Nanobody substitutions against an HTH deoR-type domain protein

The surface covered by the nanobody was a largely helical patch with an adjoining loop, where small hydrophobic side chains lay among charged ones. It belonged to an HTH deoR-type domain-containing protein from the Parcubacteria group. Every structure and every effect on binding reported here came from computation, not experiment.

Target: MPAPEPPQAATSAPAIPAPASTSSPQATHAARDLLVKARATIQDRKHKKLEKILEALTVKGKITNDEVEKLLHVSDATATRYLSALEKEGKIQQVGRTGKAVEYTRI

Starting nanobody: QVQLVESGGGLVQAGDSLRLSCAASGRTSSILYMGWFRQAPGKERERVASITISSGSTDYADSVKGRFTISRDNAKRTLYLQMNTLKPEDTAVYYCAALDDTAKTYWGQGTQVTVSS

Residues were numbered sequentially along each chain, not by an antibody scheme. The patch comprised the target's helical Lys52, Glu55, Ala56, Thr58, Val59, Lys60 and Leu71, and its loop residues Gly61 and Lys62. Each round was built on and compared with the best design so far, called the template.

Round 1. The substitution was Tyr33→Trp in CDR1, where the tyrosine had rested against target Lys60. The predicted binding call was a large loss, and the template stood. Tryptophan touched target Val59 and Lys60, and binder Ser54 gained a hydrogen bond to target Lys70. However, binder Ser50 lost its packing and backbone hydrogen bond with target Lys60, and binder Leu99 left target Glu55. The larger ring probably shifted the interface.

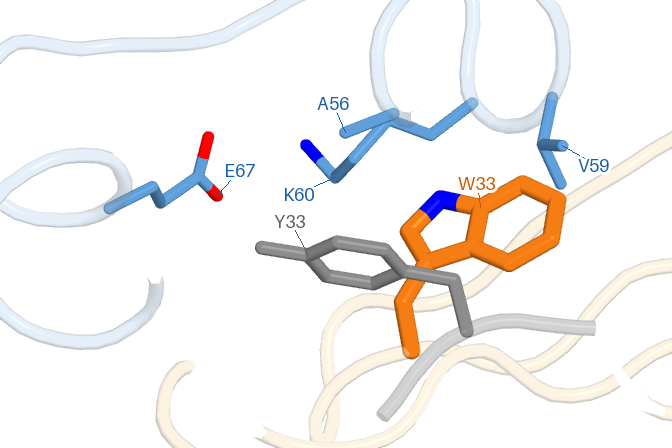
Tyr33→Trp near target Ala56, Val59, Lys60 and Glu67, with the old side chain gray, the new one orange and target residues blue. Here and below, any dashes link polar atoms that lie close in one sampled model; a bond that most other predictions lack is treated as absent in the text.

Round 2. Leu99→Phe changed a CDR3 residue that lay against target Glu55, Ala56 and Val59. Introduced into the template, it produced a predicted gain in binding and was carried forward. Phenylalanine kept those contacts and reached target Leu71, while binder Tyr33 picked up target Ala56 and binder Arg47 picked up target Val59. The broad ring appeared to fill this hydrophobic patch more completely.

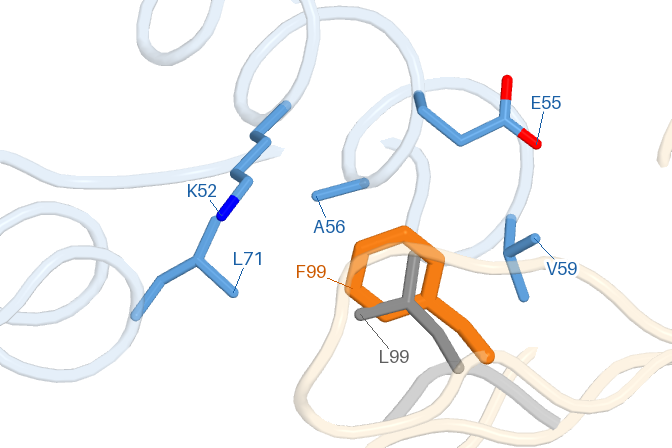
Leu99→Phe beside target Lys52, Glu55, Ala56, Val59 and Leu71.

Round 3. Phe99→Ile replaced the ring that covered target Glu55, Ala56, Val59 and Leu71. Predicted affinity fell far below the template's, and the substitution was dropped. No reliable binding arrangement emerged. Since leucine had been workable, greasiness alone was apparently insufficient; isoleucine branches next to the backbone and may have fitted the patch poorly.

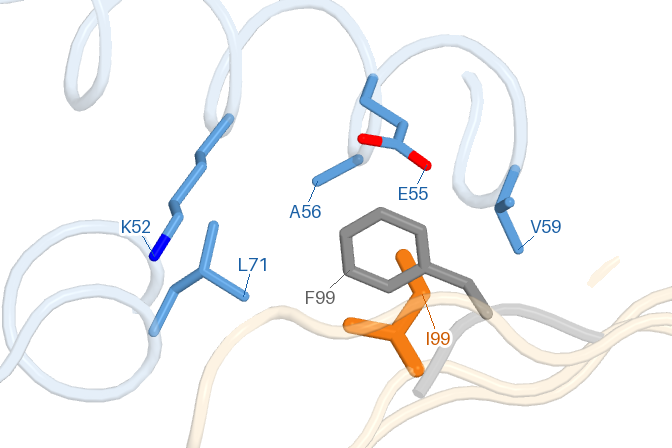
Phe99→Ile with target Lys52, Glu55, Ala56, Val59 and Leu71.

Round 4. Gly35→Tyr added a ring at a CDR1 position that had only grazed target Val59. All told, the variant was predicted to bind much more weakly and was set aside. Its placement on the target was uncertain. Glycine has no side chain, and there was probably no room for a large one.

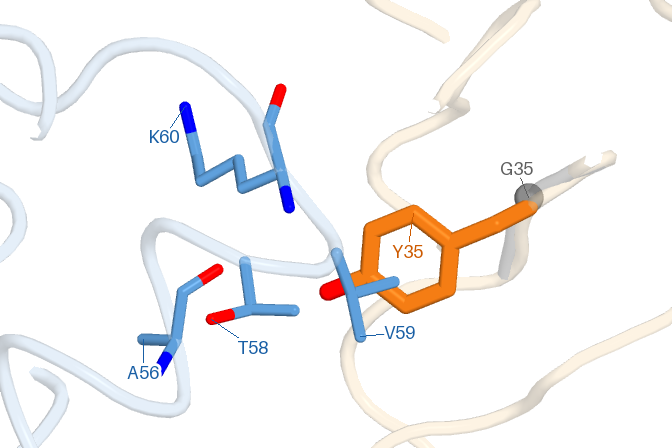
Gly35→Tyr laid onto the earlier design's pose, near target Ala56, Thr58, Val59 and Lys60.

Round 5. Ile53→Val shortened a CDR2 residue with no consistent target contact. In short, predicted binding was about the same, and the template kept isoleucine. Valine also stayed clear of the target, so the missing carbon presumably cost the interface little.

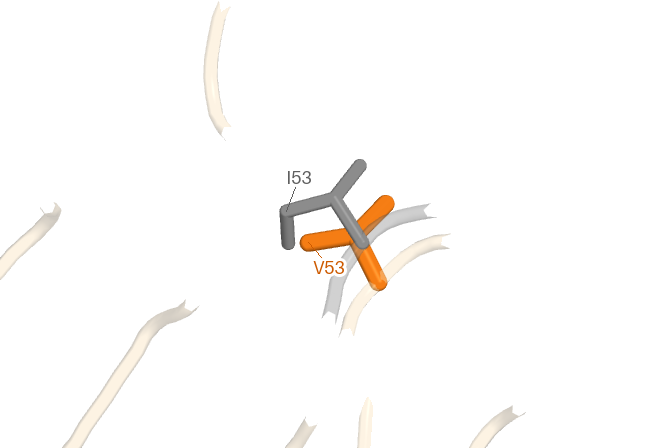
Ile53→Val, with no target residue close enough to draw.

Round 6. Met34→Phe altered a CDR1 residue in marginal contact with target Val59. The computed binding call was essentially no change, and methionine stayed. Phenylalanine made the same faint contact, suggesting that this side chain contributed little to the binding face.

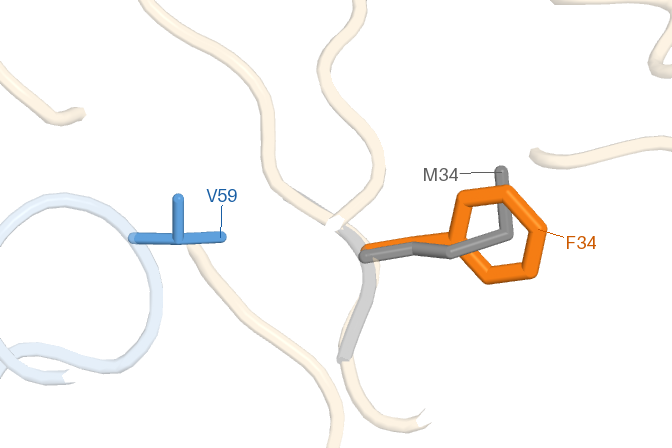
Met34→Phe near target Val59.

Round 7. Phe99→His exchanged the ring over target Glu55, Ala56, Val59 and Leu71 for a smaller, polar one. It produced a large loss in predicted binding and was discarded. The complex could not be modelled with confidence. Histidine's nitrogens favor hydrogen-bonding partners, which alanine, valine and leucine side chains cannot supply, so the patch probably needed a nonpolar surface as well as a suitable shape.

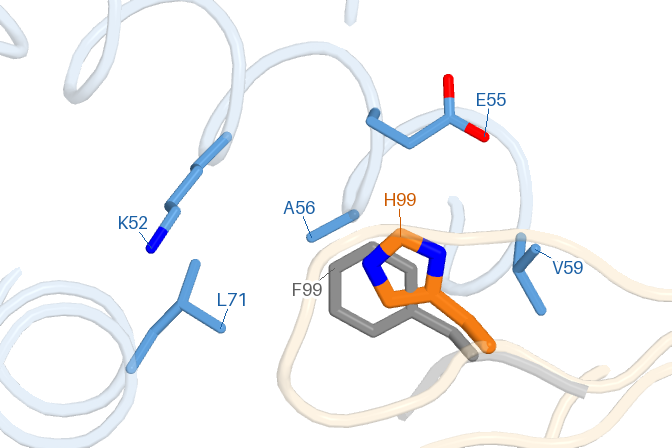
Phe99→His among target Lys52, Glu55, Ala56, Val59 and Leu71.

Round 8. Asp100→Val removed a charge from a CDR3 position without lasting target contact. Predicted affinity improved, and the variant became the template. Valine made no regular contact either, so the contacts did not explain the gain. An effect on the loop carrying Phe99 was one possibility.

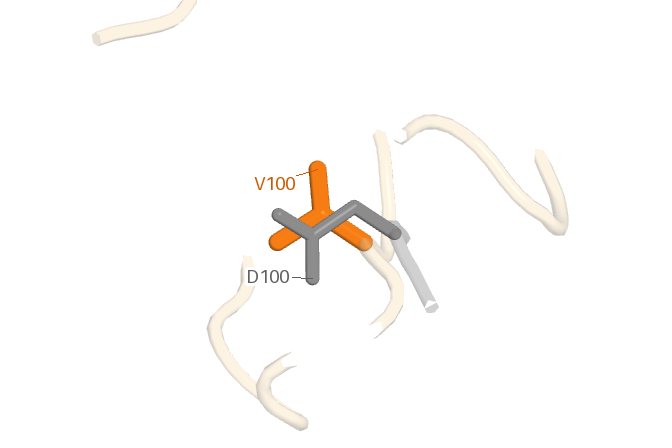
Asp100→Val, with no target residue within drawing range.

Round 9. Met34→Asp put a charge where methionine had brushed target Val59. Overall, the variant was expected to bind about as well as the template, which was retained. Aspartate touched Val59 just as lightly. Tolerance of both an aromatic and an acid suggested that the interface depended little on this side chain.

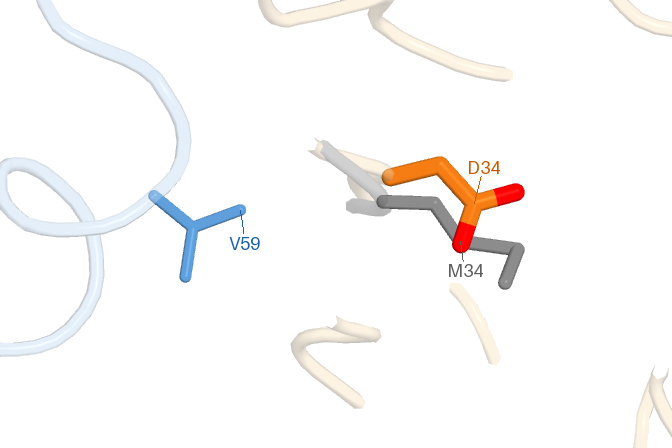
Met34→Asp near target Val59.

Round 10. Met34→Asp was combined with Ser55→Asp in CDR2 and Thr102→Ser in CDR3. Methionine had skimmed target Val59, and the other two had no persistent target contact. The short version was likely better binding by prediction, and all three entered the template. Their contacts were unchanged and offered no explanation. Met34→Asp had been neutral alone, which pointed to the other substitutions or to the combination, without singling one out.

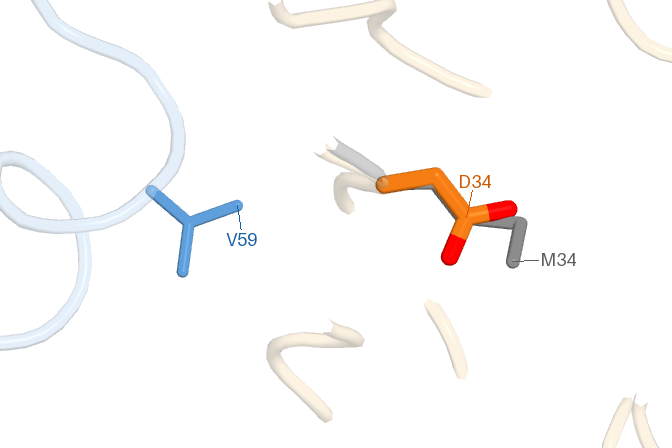
Met34→Asp, one of the round's substitutions, beside target Val59.

Round 11. Leu32→Glu, Ser50→His and Asp101→Ser came together. In the template, Leu32 (CDR1) grazed target Leu71, Ser50 (CDR2) packed against target Lys60 and hydrogen-bonded to its backbone, and the backbone of Asp101 (CDR3) hydrogen-bonded to target Lys52. The predicted call was a large loss, and none was kept. No dependable pose was found. Histidine may have been too bulky for serine's close approach, although the substitutions were not separated.

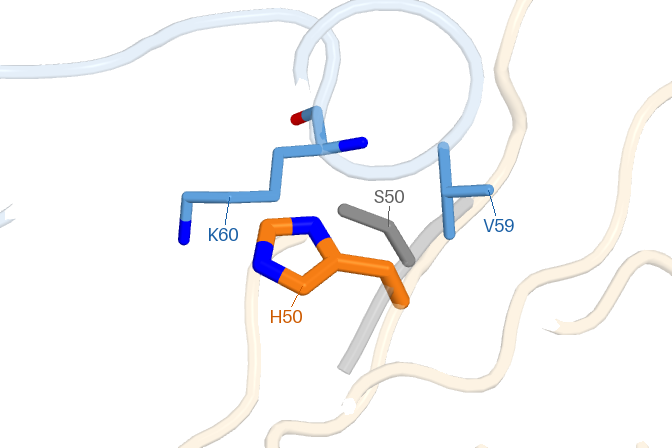
Ser50→His next to target Val59 and Lys60.

Round 12. The substitutions were Asp34→His, Phe99→Glu and Ala103→His. Asp34 had lightly touched target Val59, Phe99 now spanned target Lys52, Glu55, Ala56, Val59 and Leu71, and Ala103 (CDR3) lay against target Lys52. Together they produced a steep drop in predicted binding, leaving the template unchanged. The binding geometry was unresolved. A carboxylate on the hydrophobic patch, close to target Glu55, was a plausible cause, but either histidine could have contributed.

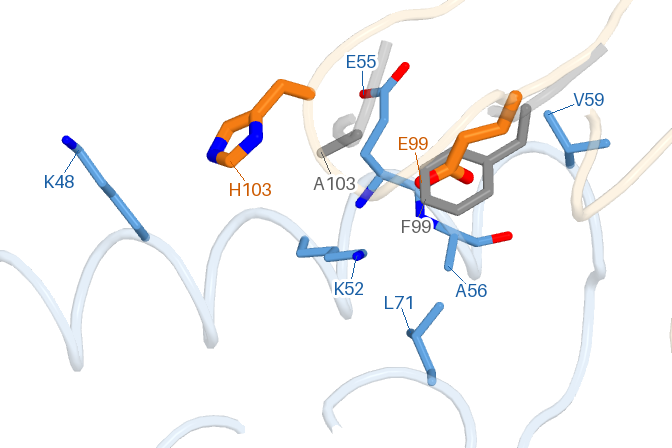
Phe99→Glu and Ala103→His laid onto the earlier pose, with target Lys48, Lys52, Glu55, Ala56, Val59 and Leu71.

Round 13. Asp34→Lys and Gly35→Asp changed the CDR1 residues bordering target Val59, while Asp59→Val replaced the CDR2 residue that packed against target Lys62 and formed a salt bridge with it. Computed affinity was greatly diminished, and the set was rejected. No convincing complex formed. Valine could not keep the salt bridge, and aspartate may have crowded position 35, but their shares of the loss were unknown.

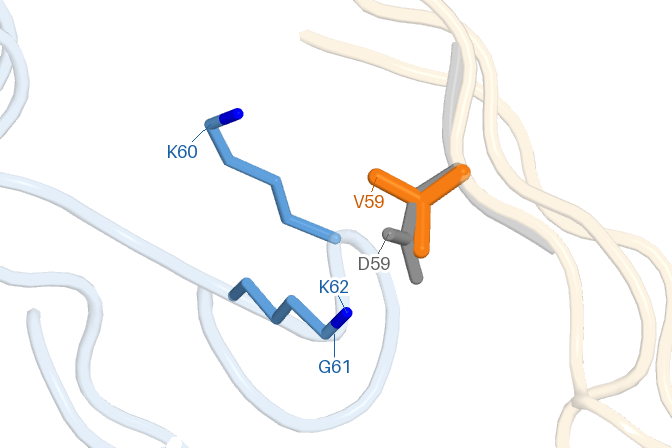
Asp59→Val superimposed on the earlier pose, near target Lys60, Gly61 and Lys62.

Round 14. Tyr33→Phe removed the hydroxyl from a ring that by now lay against target Ala56, Lys60 and Leu71. All told, the variant was predicted to bind far more weakly, so tyrosine stayed. It had no trustworthy pose. No hydrogen bond from that hydroxyl to the target had been identified, so the contacts left the loss unexplained. Together with the tryptophan result, it suggested a need for both tyrosine's size and its polar tip.

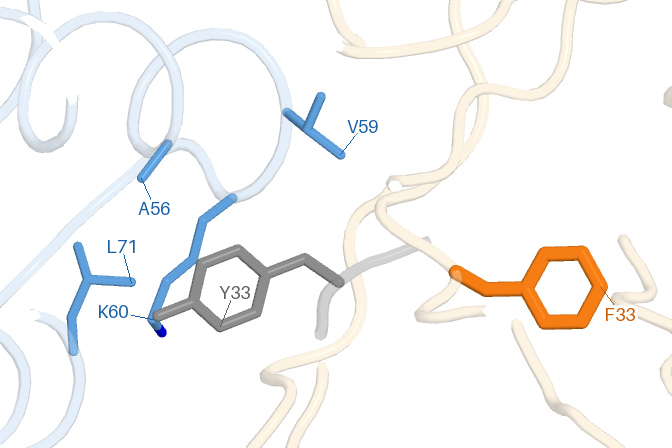
Tyr33→Phe laid onto the earlier pose, with target Ala56, Val59, Lys60 and Leu71.

Round 15. Leu32→Trp, Phe99→His and Thr105→Ser were made together. Leu32 had been at the edge of target Leu71, Phe99 had covered the hydrophobic patch, and Thr105 (CDR3) had hydrogen-bonded to target Glu55. In brief, predicted binding was much worse, and the template held. The model gave no settled placement. Phe99→His had been heavily penalized alone and could have sufficed here, so little was learned about the other two.

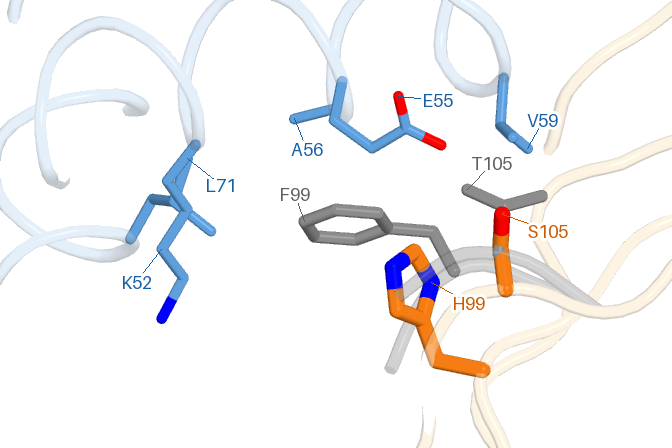
Phe99→His and Thr105→Ser overlaid on the earlier pose, near target Lys52, Glu55, Ala56, Val59 and Leu71.

Round 16. Gly35→Arg placed a long, charged side chain where glycine had just reached target Val59. The computed binding call was a large loss, and glycine remained. The nanobody could not be positioned reliably. Tyrosine had fared similarly despite its different chemistry, making lack of space the simplest inference.

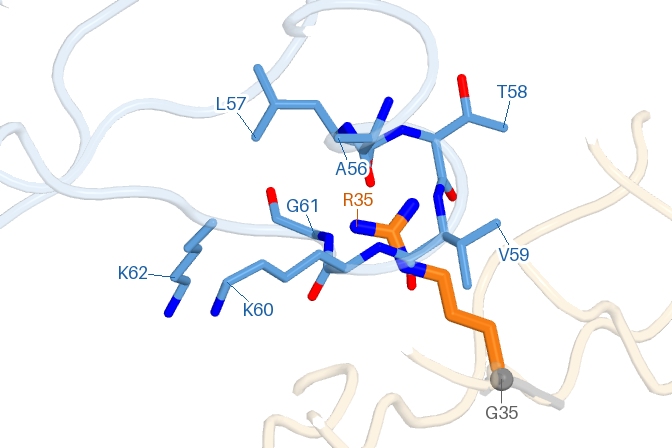
Gly35→Arg laid onto the earlier pose, with target residues from Ala56 through Lys62.

Round 17. Tyr33→Phe, Thr52→Arg and Phe99→Leu were combined. Tyr33 had contacted target Ala56, Lys60 and Leu71, Thr52 (CDR2) had grazed target Lys60, and Phe99 had covered the neighboring patch. The combination produced a large predicted loss and was not adopted. No credible pose resulted. Single substitutions had already favored the template's residues at 33 and 99, which probably accounted for much of the loss; the arginine's effect was not isolated.

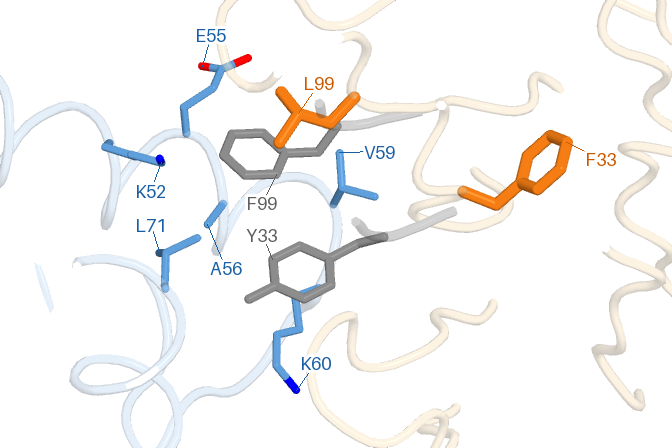
Phe99→Leu and Tyr33→Phe on the earlier design's pose, with target Lys52, Glu55, Ala56, Val59, Lys60 and Leu71.

Round 18. The substitutions were Tyr33→Arg, Ala97→Glu and Thr105→Val. Tyr33 had packed against target Ala56, Lys60 and Leu71, Ala97 (CDR3) had faintly touched target Val59, and Thr105 had hydrogen-bonded to target Glu55. Predicted affinity was sharply reduced, and the template stood. The docking remained uncertain. Arginine would bring like charge toward Lys60, glutamate would sit near hydrophobic Val59, and valine lacked threonine's hydroxyl. Any of these might have mattered.

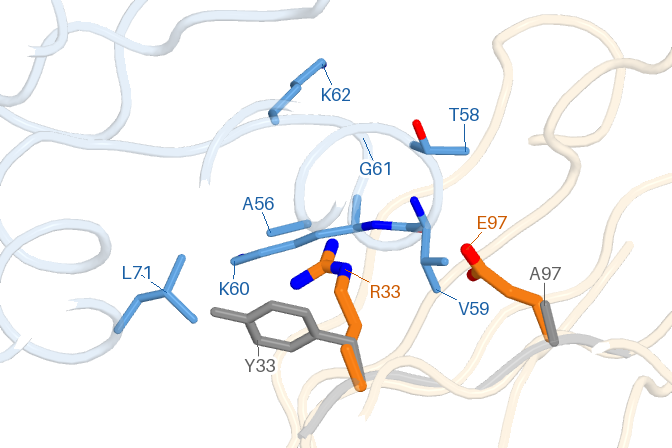
Tyr33→Arg and Ala97→Glu laid onto the earlier pose, near target Ala56, Val59, Lys60 and Leu71.

Round 19. Tyr33→Leu, Thr52→Val and Ala97→Ser replaced the ring against target Ala56, Lys60 and Leu71 and the residues lightly touching target Lys60 and Val59, respectively. Overall, the variant was expected to bind much more weakly and was not kept. It yielded no well-defined complex. Losing tyrosine was the likeliest reason given the earlier rounds, though the other substitutions were never tested alone.

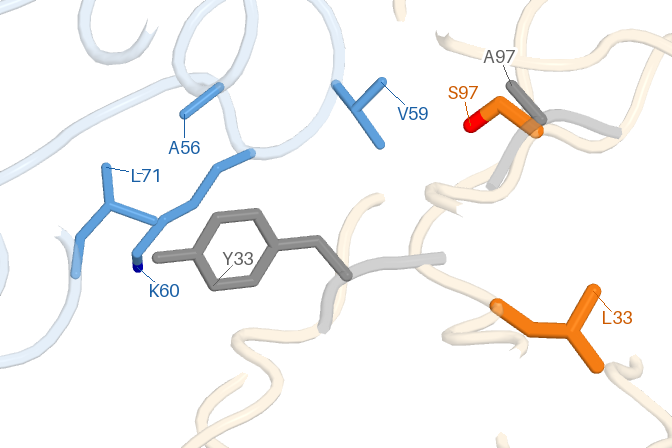
Tyr33→Leu and Ala97→Ser overlaid on the earlier pose, with target Ala56, Val59, Lys60 and Leu71.

The best design was the template from round 10, carrying Met34→Asp, Ser55→Asp, Leu99→Phe, Asp100→Val and Thr102→Ser. It was predicted to bind far better than the starting nanobody, with a confidently modelled interface.

Final nanobody: QVQLVESGGGLVQAGDSLRLSCAASGRTSSILYDGWFRQAPGKERERVASITISDGSTDYADSVKGRFTISRDNAKRTLYLQMNTLKPEDTAVYYCAAFVDSAKTYWGQGTQVTVSS

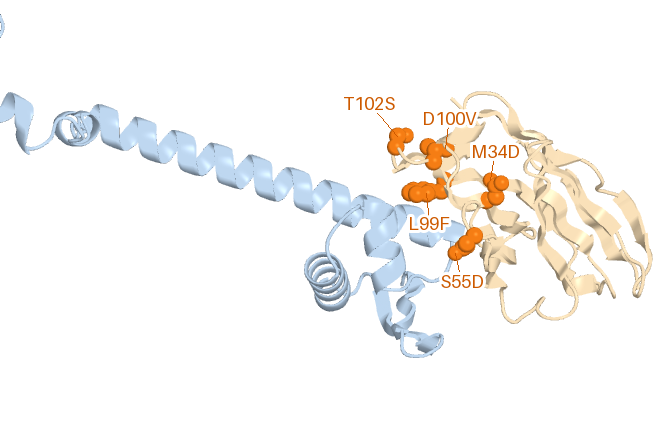
The final complex, with the target pale blue, the binder pale orange and side chains that differ from the start as orange spheres.

For this target, the predictions favored a hydrophobic center covered by the binder's Phe99 and Tyr33. Phenylalanine at 99 spanned target Ala56, Val59 and Leu71 along with the neighboring Lys52 and Glu55, while tyrosine at 33 lay against target Ala56, Lys60 and Leu71. From the framework, binder Phe37 packed against target Thr58 and Val59, and binder Arg47 against target Val59, Lys60 and Gly61.

Polar contacts surrounded that center, although none was tested singly. The favored design had a small hydroxyl residue at binder position 50 for the backbone of target Lys60, an acid at 59 for target Lys62, and threonine at 105 for target Glu55. The backbone of binder Asp101 and the small Ala103 met target Lys52. Binder Lys65 remained near target Lys62, a like-charge pairing left untested.

The predictions also favored valine over aspartate at 100, for reasons the contacts did not reveal, and tolerated varied side chains at 34. They argued against replacing Tyr33 even with another aromatic, against isoleucine or polar residues at 99, and against adding bulk at Gly35.